# Editing a nanobody against a penicillin-binding C-terminal domain protein

The target was a penicillin-binding C-terminal domain-containing protein from a plant metagenome, possibly just one domain of it.

Target sequence: MILSEPRADFLEKGIVYLPFRVENMTILPLYAEIHGKDVTALRPKIGHLHVRVDGNAWSWIHAQTDPIYFSTLPPGVHQVSLELADAAHTVIETQTITLVVP

Starting nanobody: QVQLVESGGGLVQAGGSLRLSCAASGRTFGIWQMGWFRQAPGKERESVAAIYRIGGSTHYADSVKGRFTISRDNSKNTVYLQMNSLKPEDTAVYYCAAPAANYYSGRNPVQYWGQGTQVTVSS

Predicted structure:
Amino acid sequence: MILSEPRADFLEKGIVYLPFRVENMTILPLYAEIHGKDVTALRPKIGHLHVRVDGNAWSWIHAQTDPIYFSTLPPGVHQVSLELADAAHTVIETQTITLVVP
Amino acid sequence: QVQLVESGGGLVQAGGSLRLSCAASGRTFGIWQMGWFRQAPGKERESVAAIYRIGGSTHYADSVKGRFTISRDNSKNTVYLQMNSLKPEDTAVYYCAAPAANYYSGRNPVQYWGQGTQVTVSS
Repeated sequence: MILSEPRADFLEKGIVYLPFRVENMTILPLYAEIHGKDVTALRPKIGHLHVRVDGNAWSWIHAQTDPIYFSTLPPGVHQVSLELADAAHTVIETQTITLVVP
Repeated sequence: QVQLVESGGGLVQAGGSLRLSCAASGRTFGIWQMGWFRQAPGKERESVAAIYRIGGSTHYADSVKGRFTISRDNSKNTVYLQMNSLKPEDTAVYYCAAPAANYYSGRNPVQYWGQGTQVTVSS
């Protein structure tokens, strides 16, 4: 999973715009518990992201190739954790970035 | 289409323990994550713990890490929050939470909330 720089002009407004790329996996909204366990056997491999912000335990799904996009973070230092997961929600890779909202 | 019912709240002295339960019923088939949130008087609701349905990965807010343990019993569609070493700061209404079964992409997509259970920790 490869992250681009978040857009600084959006961060000035507390908005996260974070482009990403995943190699050797197709980002699609397909899940083993909905679409059957055979979805994990598909090739190229199917997956999605789990997005977690700061110290929150709760995460949400990002299941498209569009940049990570959400608002609004208050001024200060924040962490965004991205979990790359397969269609069974097994975490393959985690990246955490630090953002500063002026 | 999903109902969440919390139980196990109450009054406890500081240093004590409580175990919260959340029974899920209805169309629970597609729920990938369940969790606990809490809301203290005058504060915003905050996430406390979350567990993935498949794989069982757990996550905790820093304020409860090492003291609280989330677990699940799939045969009962029930999620538990074991709260140990309770502090007065843990006083809040605790809510069980679940996302929509169709997995909308977006920040904090809680679709279903329980009614809440009060936890009061006296000093």

The site centered on the target stretch from Trp58 to Ile61, where a loop runs into a strand. Target Trp58 was surrounded by binder Gln33, Phe37, Ala50, Ala97, Pro99 and Val110. The binder's CDR2 hydrogen-bonded to a polar target patch of His50, Arg52 and Glu83, while CDR3 reached target Trp60, Phe70 and the helical Glu33 and Ile34.

All structures and binding effects here were computed, not measured. Numbering is sequential along each chain and follows no antibody scheme. Each step edited the incumbent, meaning the best design so far.

## Step 1

For Trp32 to Tyr, Ile54 to Ser and Arg107 to Pro, the predicted binding call was weaker than the incumbent. Binder Trp32 in CDR1 had lain against target His50, Ser59, Trp60, Ile61 and His89, whereas the smaller Tyr reached only Ile61. The other two positions kept their partners, which made position 32 the likeliest cause. The starting design stayed.

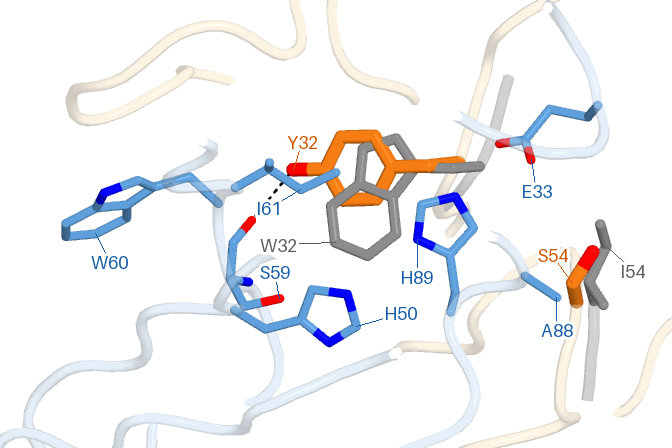
Trp32 to Tyr and Ile54 to Ser near target Ile61, Ala88 and His89, with old side chains gray, new ones orange and target residues blue. Dashes in these pictures mark polar contacts in a single prediction; the text counts only contacts that most of the models share.

## Step 2

The variant with Trp32 to Tyr, Gly55 to Asp, Tyr103 to His and Pro109 to Lys was dropped, as it was predicted to bind far worse. Binder position 32 again covered less surface. Binder Tyr103 had contacted target Tyr31, Ile34 and Ile61 and hydrogen-bonded to Glu33, but His only grazed Tyr31 and Ile61. Shrinking two aromatic side chains together probably cost too much packing.

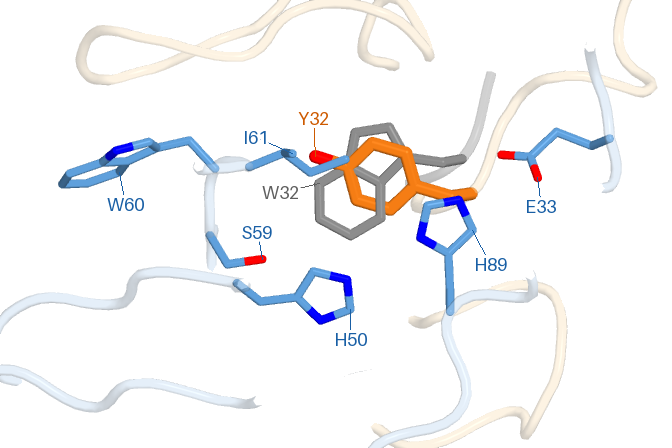
Trp32 to Tyr beside target His50, Ile61 and His89.

## Step 3

Looking at Pro99 to Leu, Ser105 to Leu and Arg107 to Val, the computed verdict was strongly unfavorable, and none was kept. No reliable complex emerged, so the new contacts were unknown. Binder Ser105 had hydrogen-bonded to target Gln64 and the Ile61 backbone, and losing its hydroxyl may have contributed.

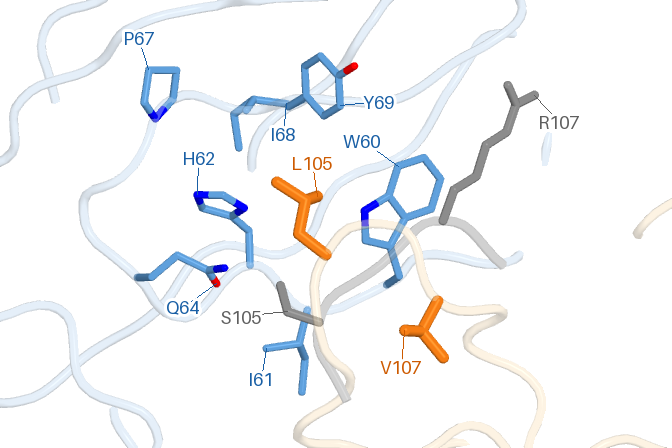
Ser105 to Leu and Arg107 to Val, overlaid on the earlier pose near target Trp60, Ile61 and Gln64.

## Step 4

With Tyr103 to Arg, Ser105 to Leu and Arg107 to His, the modelled interaction was greatly weakened, and the incumbent stood. Binder Arg103 might have paired with target Glu33, but it found no stable partner where the ring had packed. Binder Leu105 merely brushed target Ile61 in place of two hydrogen bonds, and His107 held target Trp60 but lost Phe70.

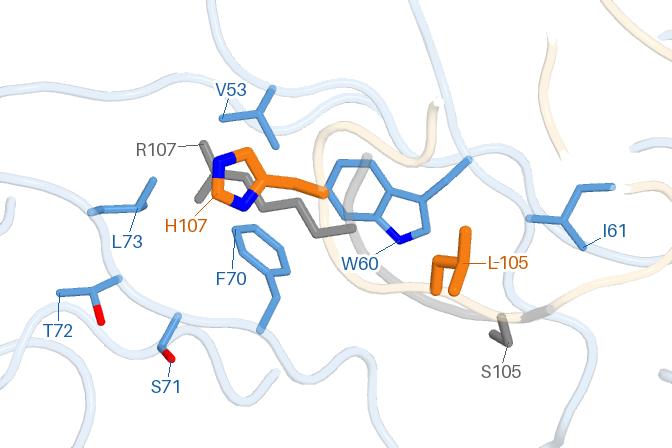
Arg107 to His and Ser105 to Leu near target Trp60, Ile61 and Phe70.

## Step 5

The binder bearing Ala98 to Arg and Pro99 to Lys fell far short of the incumbent in predicted binding and was discarded. It could not be placed with confidence. Both original residues sat by target Trp58, so two long, positively charged chains may have been hard to fit around that indole.

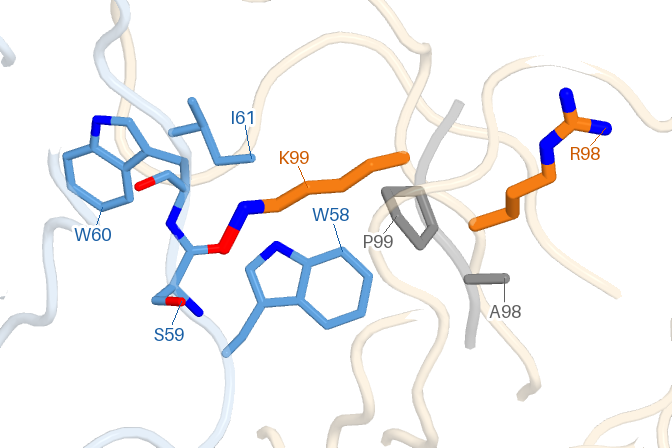
Pro99 to Lys and Ala98 to Arg with target Trp58 through Ile61.

## Step 6

For Ile54 to Ser and Arg107 to Pro, the predicted call was improved binding, and both were carried forward. Binder Pro107 kept the packing on target Trp60 and Phe70, plausibly because a compact, rigid ring suits aromatic faces. Binder Ser54 only skimmed target Ala88 and His89. Neither edit could be credited alone.

This variant differed from step 1 only in retaining Trp32, so Tyr32 was the liability in that background.

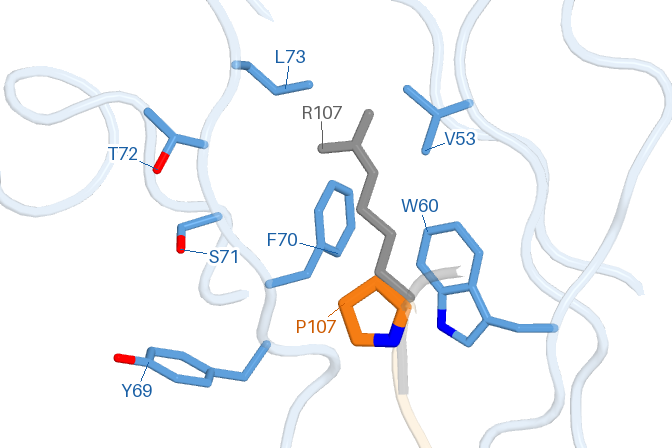
Arg107 to Pro beside target Trp60 and Phe70.

## Step 7

The Pro99 to Leu and Pro109 to Gly variant was a drop, expected to bind far worse. Binder Pro99 had rested on target Trp58, with Pro109 lightly touching Trp58 and Trp60. Removing two prolines may have loosened CDR3, though there was no trustworthy pose to check.

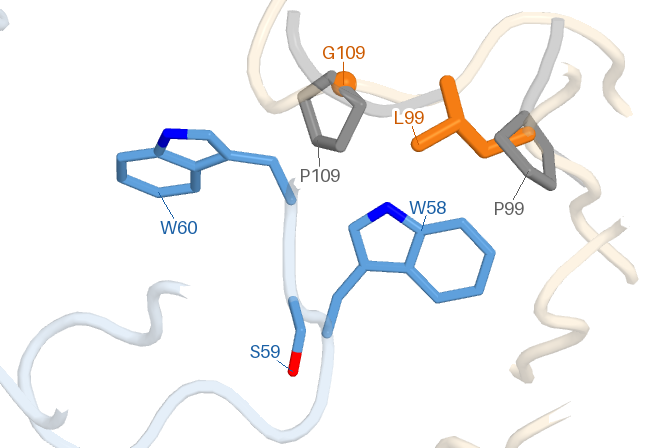
Pro99 to Leu and Pro109 to Gly, overlaid on the earlier pose near target Trp58 and Trp60.

## Step 8

Looking at Gln33 to Ala, Gly35 to Phe, Pro107 to Val and Val110 to Ala, the predicted verdict was heavily unfavorable, so the incumbent remained. The binding mode was unresolved. Binder positions 33, 35 and 110 had all bordered target Trp58, and Gln33 had also hydrogen-bonded to the target Ser59 backbone. Trimming two of these while enlarging the third may have spoiled the pocket.

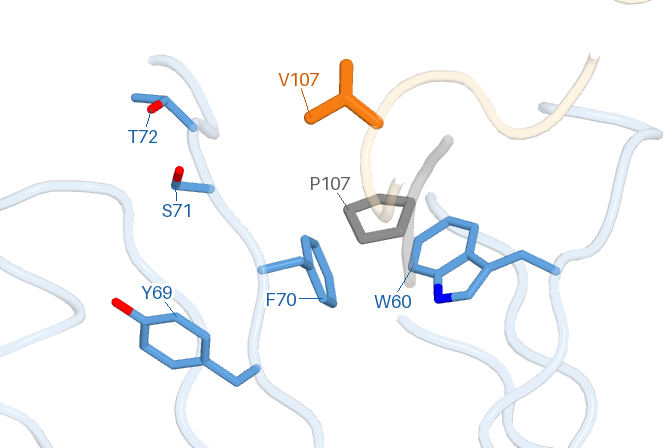
Pro107 to Val, overlaid on the earlier pose near target Trp60 and Phe70.

## Step 9

In the variant with Pro99 to Trp, Ala101 to Tyr and Pro109 to Gly, the computed interaction was much weaker, and the set was rejected. It added two large rings to CDR3, at positions near target Trp58 and Ile34, and removed two prolines. Without a dependable structure, contacts could not explain the result.

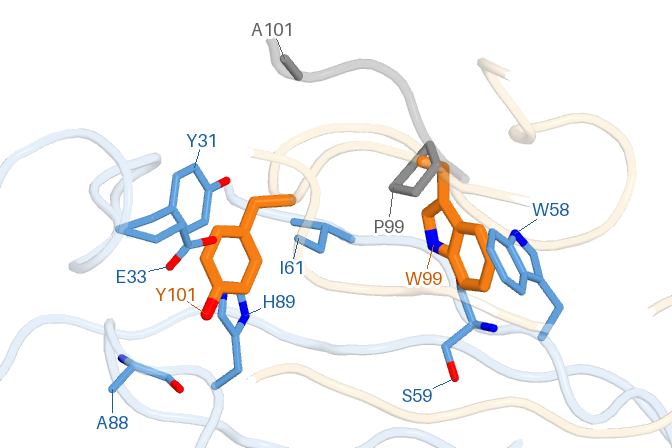
Ala101 to Tyr and Pro99 to Trp, overlaid on the earlier pose near target Tyr31, Trp58 and His89.

## Step 10

The binder bearing Ser54 to Ala and Ala97 to Leu was predicted to underperform the incumbent badly and was set aside. Binder Ala54 packed against target Ala88, Leu97 still met target Trp58, and Tyr103 lost its packing on target Glu33. Those small shifts hardly explained so large a drop, though Leu may have crowded the Trp58 pocket.

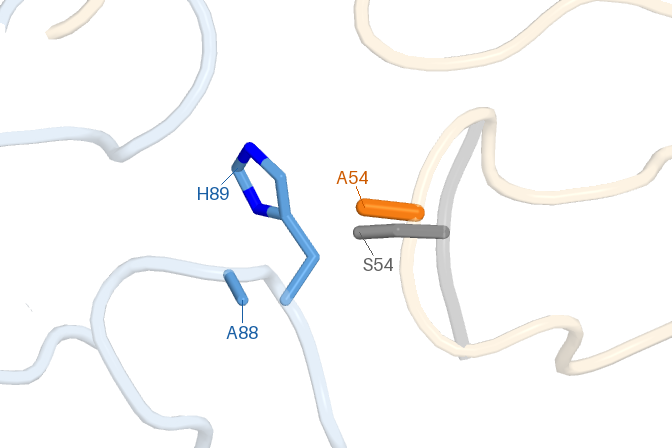
Ser54 to Ala beside target Ala88 and His89.

## Step 11

For Phe29 to Ser, Gly55 to Ser, Pro99 to Trp and Ala101 to Tyr, the modelled binding call was an improvement, and all four entered the incumbent. Binder Ala101 had scarcely reached target Ile34. Tyr101 spread across target Tyr31, Ile34, Ile61 and His89 and hydrogen-bonded to Glu33 and His89, while binder Tyr103 gave up its own bond to Glu33.

Binder Ser55 gained a hydrogen bond to the target His89 backbone, Trp99 sat against target Trp58, and Ser29 made no lasting contact. Tyr101 looked like the main gain, but it and Trp99 had also appeared in step 9, so the accompanying edits evidently mattered.

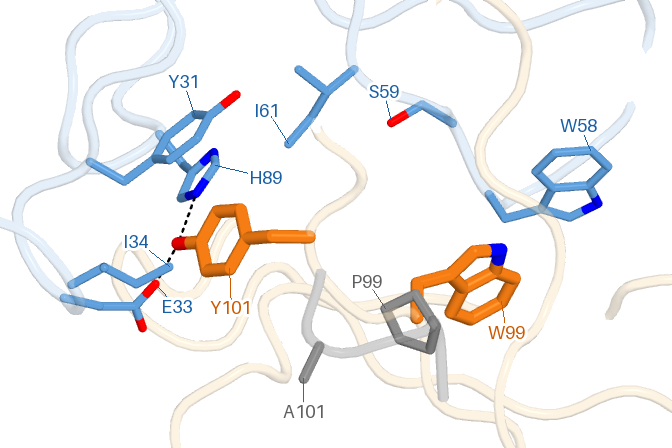
Ala101 to Tyr and Pro99 to Trp near target Glu33, Ile34, Trp58 and His89, with the old binder overlaid on the new pose.

## Step 12

The Trp32 to Tyr and Asn108 to Asp variant was dropped for far worse predicted binding. Binder Tyr32 picked up target Glu33 but lost His50, Ser59 and Trp60, and Asp108 lost a faint contact with target Trp60. Binder Tyr52 also shed its hydrogen bonds to target His50, Arg52 and Glu83, suggesting that the disturbance spread into the polar patch.

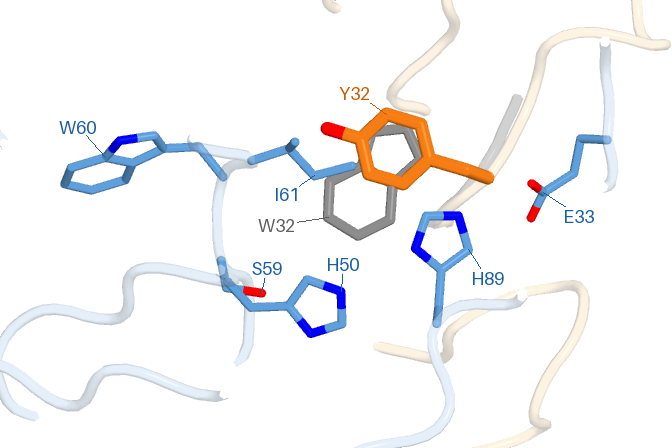
Trp32 to Tyr among target Glu33, His50, Ile61 and His89.

## Step 13

Looking at Arg53 to Asn, Tyr101 to Phe and Tyr104 to His, the computed verdict was sharply unfavorable, and nothing was retained. Binder Phe101 preserved the ring packing but, lacking a hydroxyl, lost the hydrogen bonds to target Glu33 and His89. Binder positions 53 and 104 had little or no target contact, which pointed to the hydroxyl without isolating it.

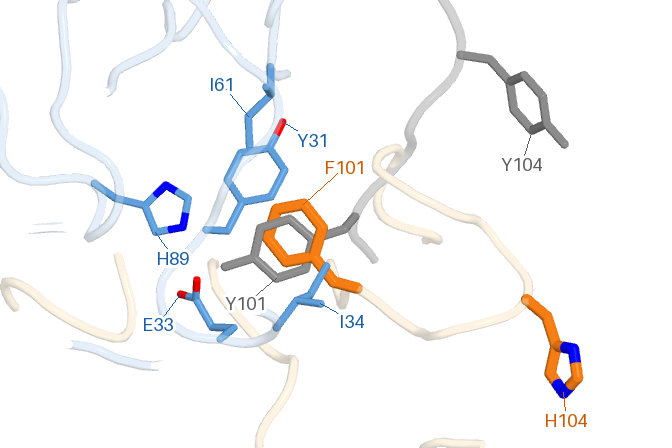
Tyr101 to Phe and Tyr104 to His with target Tyr31, Glu33 and His89.

## Step 14

With Trp32 to Tyr, Ser55 to Asp and Trp99 to Glu, the predicted interaction was severely weakened, leaving the incumbent in place. Binder Tyr32 again covered less, and Asp55 lost the bond to the target His89 backbone. Binder Glu99 still touched target Trp58, but a carboxylate was probably costly to bury there.

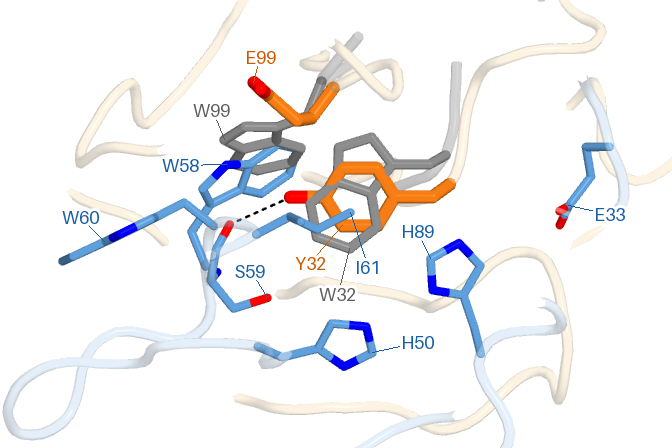
Trp32 to Tyr and Trp99 to Glu near target Trp58, Ile61 and His89.

## Step 15

The binder bearing Ser54 to Arg, Tyr104 to Phe, Ser105 to Tyr and Pro107 to Val trailed the incumbent widely in modelled binding and was not kept. No convincing arrangement on the target was found. In the incumbent, binder Ser54 lay against target Glu33 and bonded to the Ala88 backbone, so Arg may have been too large. Extra bulk at binder position 105 and the loss of Pro107 were also suspects.

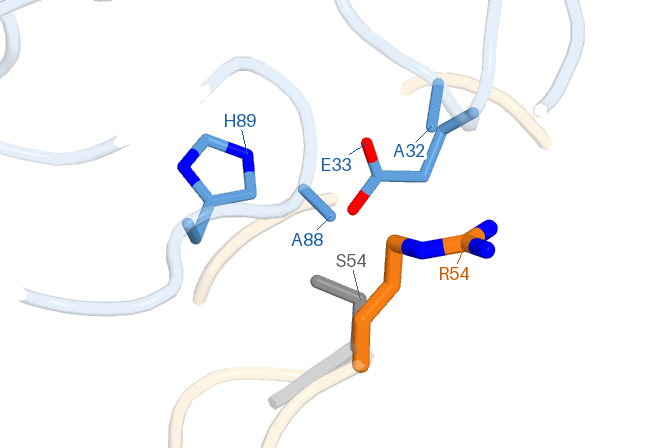
Ser54 to Arg near target Glu33, Ala88 and His89.

## Step 16

For Trp32 to Val, Tyr52 to Ile, Tyr101 to Phe and Tyr104 to Phe, the predicted call was far weaker binding, and the incumbent held. The variant's placement was uncertain. Still, Ile could not supply binder Tyr52's hydrogen bonds to target His50, Arg52, Ser59 and Glu83. With the binder's Trp32 ring and Tyr101 hydroxyl also gone, several anchors probably failed together.

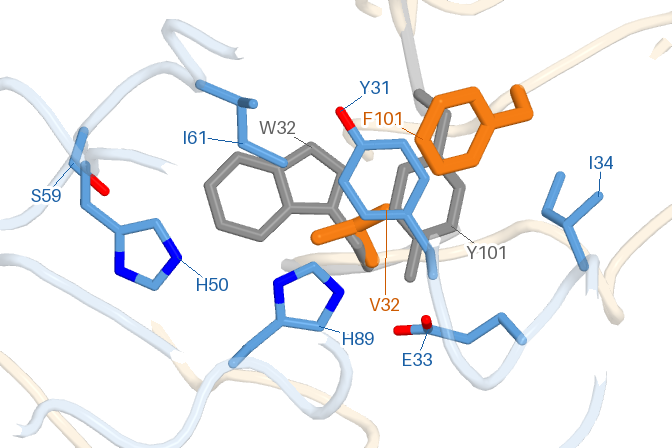
Tyr101 to Phe and Trp32 to Val near target Glu33, His50, Ile61 and His89.

## Step 17

The variant with Trp32 to Tyr, Pro109 to Gly and Val110 to Pro was a keeper, predicted to bind better, and became the incumbent. The contacts did not explain why. Binder Tyr32 retained only target Ile61, Gly109 grazed target Trp58, Pro110 had no consistent partner, and Tyr52 lost its bonds to target His50 and Arg52.

Shifting the proline along by one residue may have given CDR3 a more suitable shape. Both Tyr32 and Gly109 had previously appeared only in losing variants, so their effects probably depended on context.

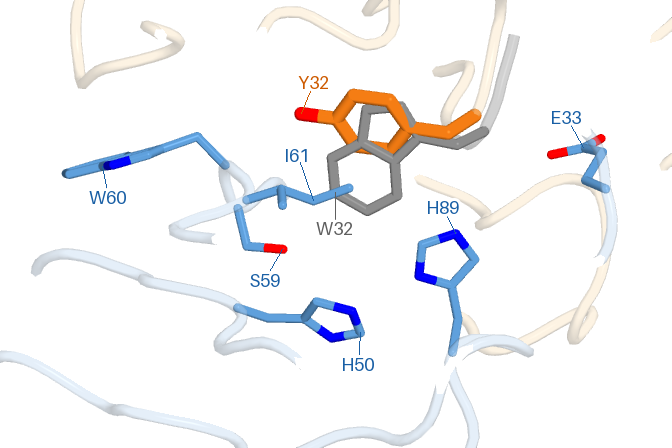
Trp32 to Tyr with target His50, Trp60, Ile61 and His89.

## Step 18

Looking at Tyr32 to Arg, Tyr104 to Gly and Ser105 to Asn, the computed verdict was unfavorable, and the edits were left out. Binder Arg32 kept target Ile61 and added a hydrogen bond to the Ser59 backbone. However, binder Ser105's packing on target Trp60 gave way to glancing contacts from Asn105 and Gly104. A looser CDR3 may have outweighed the new bond.

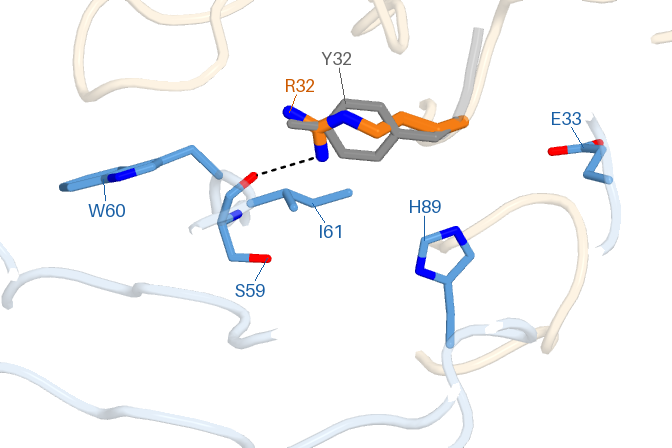
Tyr32 to Arg beside target Ser59 and Ile61.

## The final design and what the target wants

The best design came from step 17 and was predicted to bind far better than the start. It carried Ile54 to Ser and Arg107 to Pro from step 6; Phe29 to Ser, Gly55 to Ser, Pro99 to Trp and Ala101 to Tyr from step 11; and Trp32 to Tyr, Pro109 to Gly and Val110 to Pro from step 17.

Final sequence: QVQLVESGGGLVQAGGSLRLSCAASGRTSGIYQMGWFRQAPGKERESVAAIYRSSGSTHYADSVKGRFTISRDNSKNTVYLQMNSLKPEDTAVYYCAAWAYNYYSGPNGPQYWGQGTQVTVSS

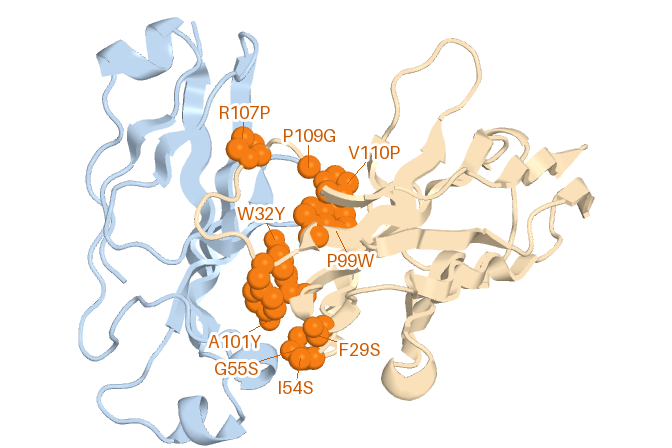
The final complex, with the target pale blue, the binder pale orange and side chains that differ from the start as orange spheres.

The predictions favored an uncharged pocket around target Trp58, formed by binder Gln33, Phe37, Ala50 and Trp99. They also favored Tyr at binder position 101, offering a ring to target Tyr31, Ile34 and Ile61 and a hydroxyl to Glu33 and His89. Compact residues suited the rest: binder Ser105 and Pro107 at the target's Trp60 and Phe70 surface, and binder Ser54 and Ser55 by target Glu33 and His89. Binder Tyr52 and His59 covered the polar patch, and both variants that replaced Tyr103 fared much worse.

The predictions disfavored variants with charge at binder position 99, more bulk at 35, 97, 98 or 105, or Phe at 101, although each came with other edits. At binder position 32, they favored keeping Trp, except when Tyr arrived together with Gly109 and Pro110.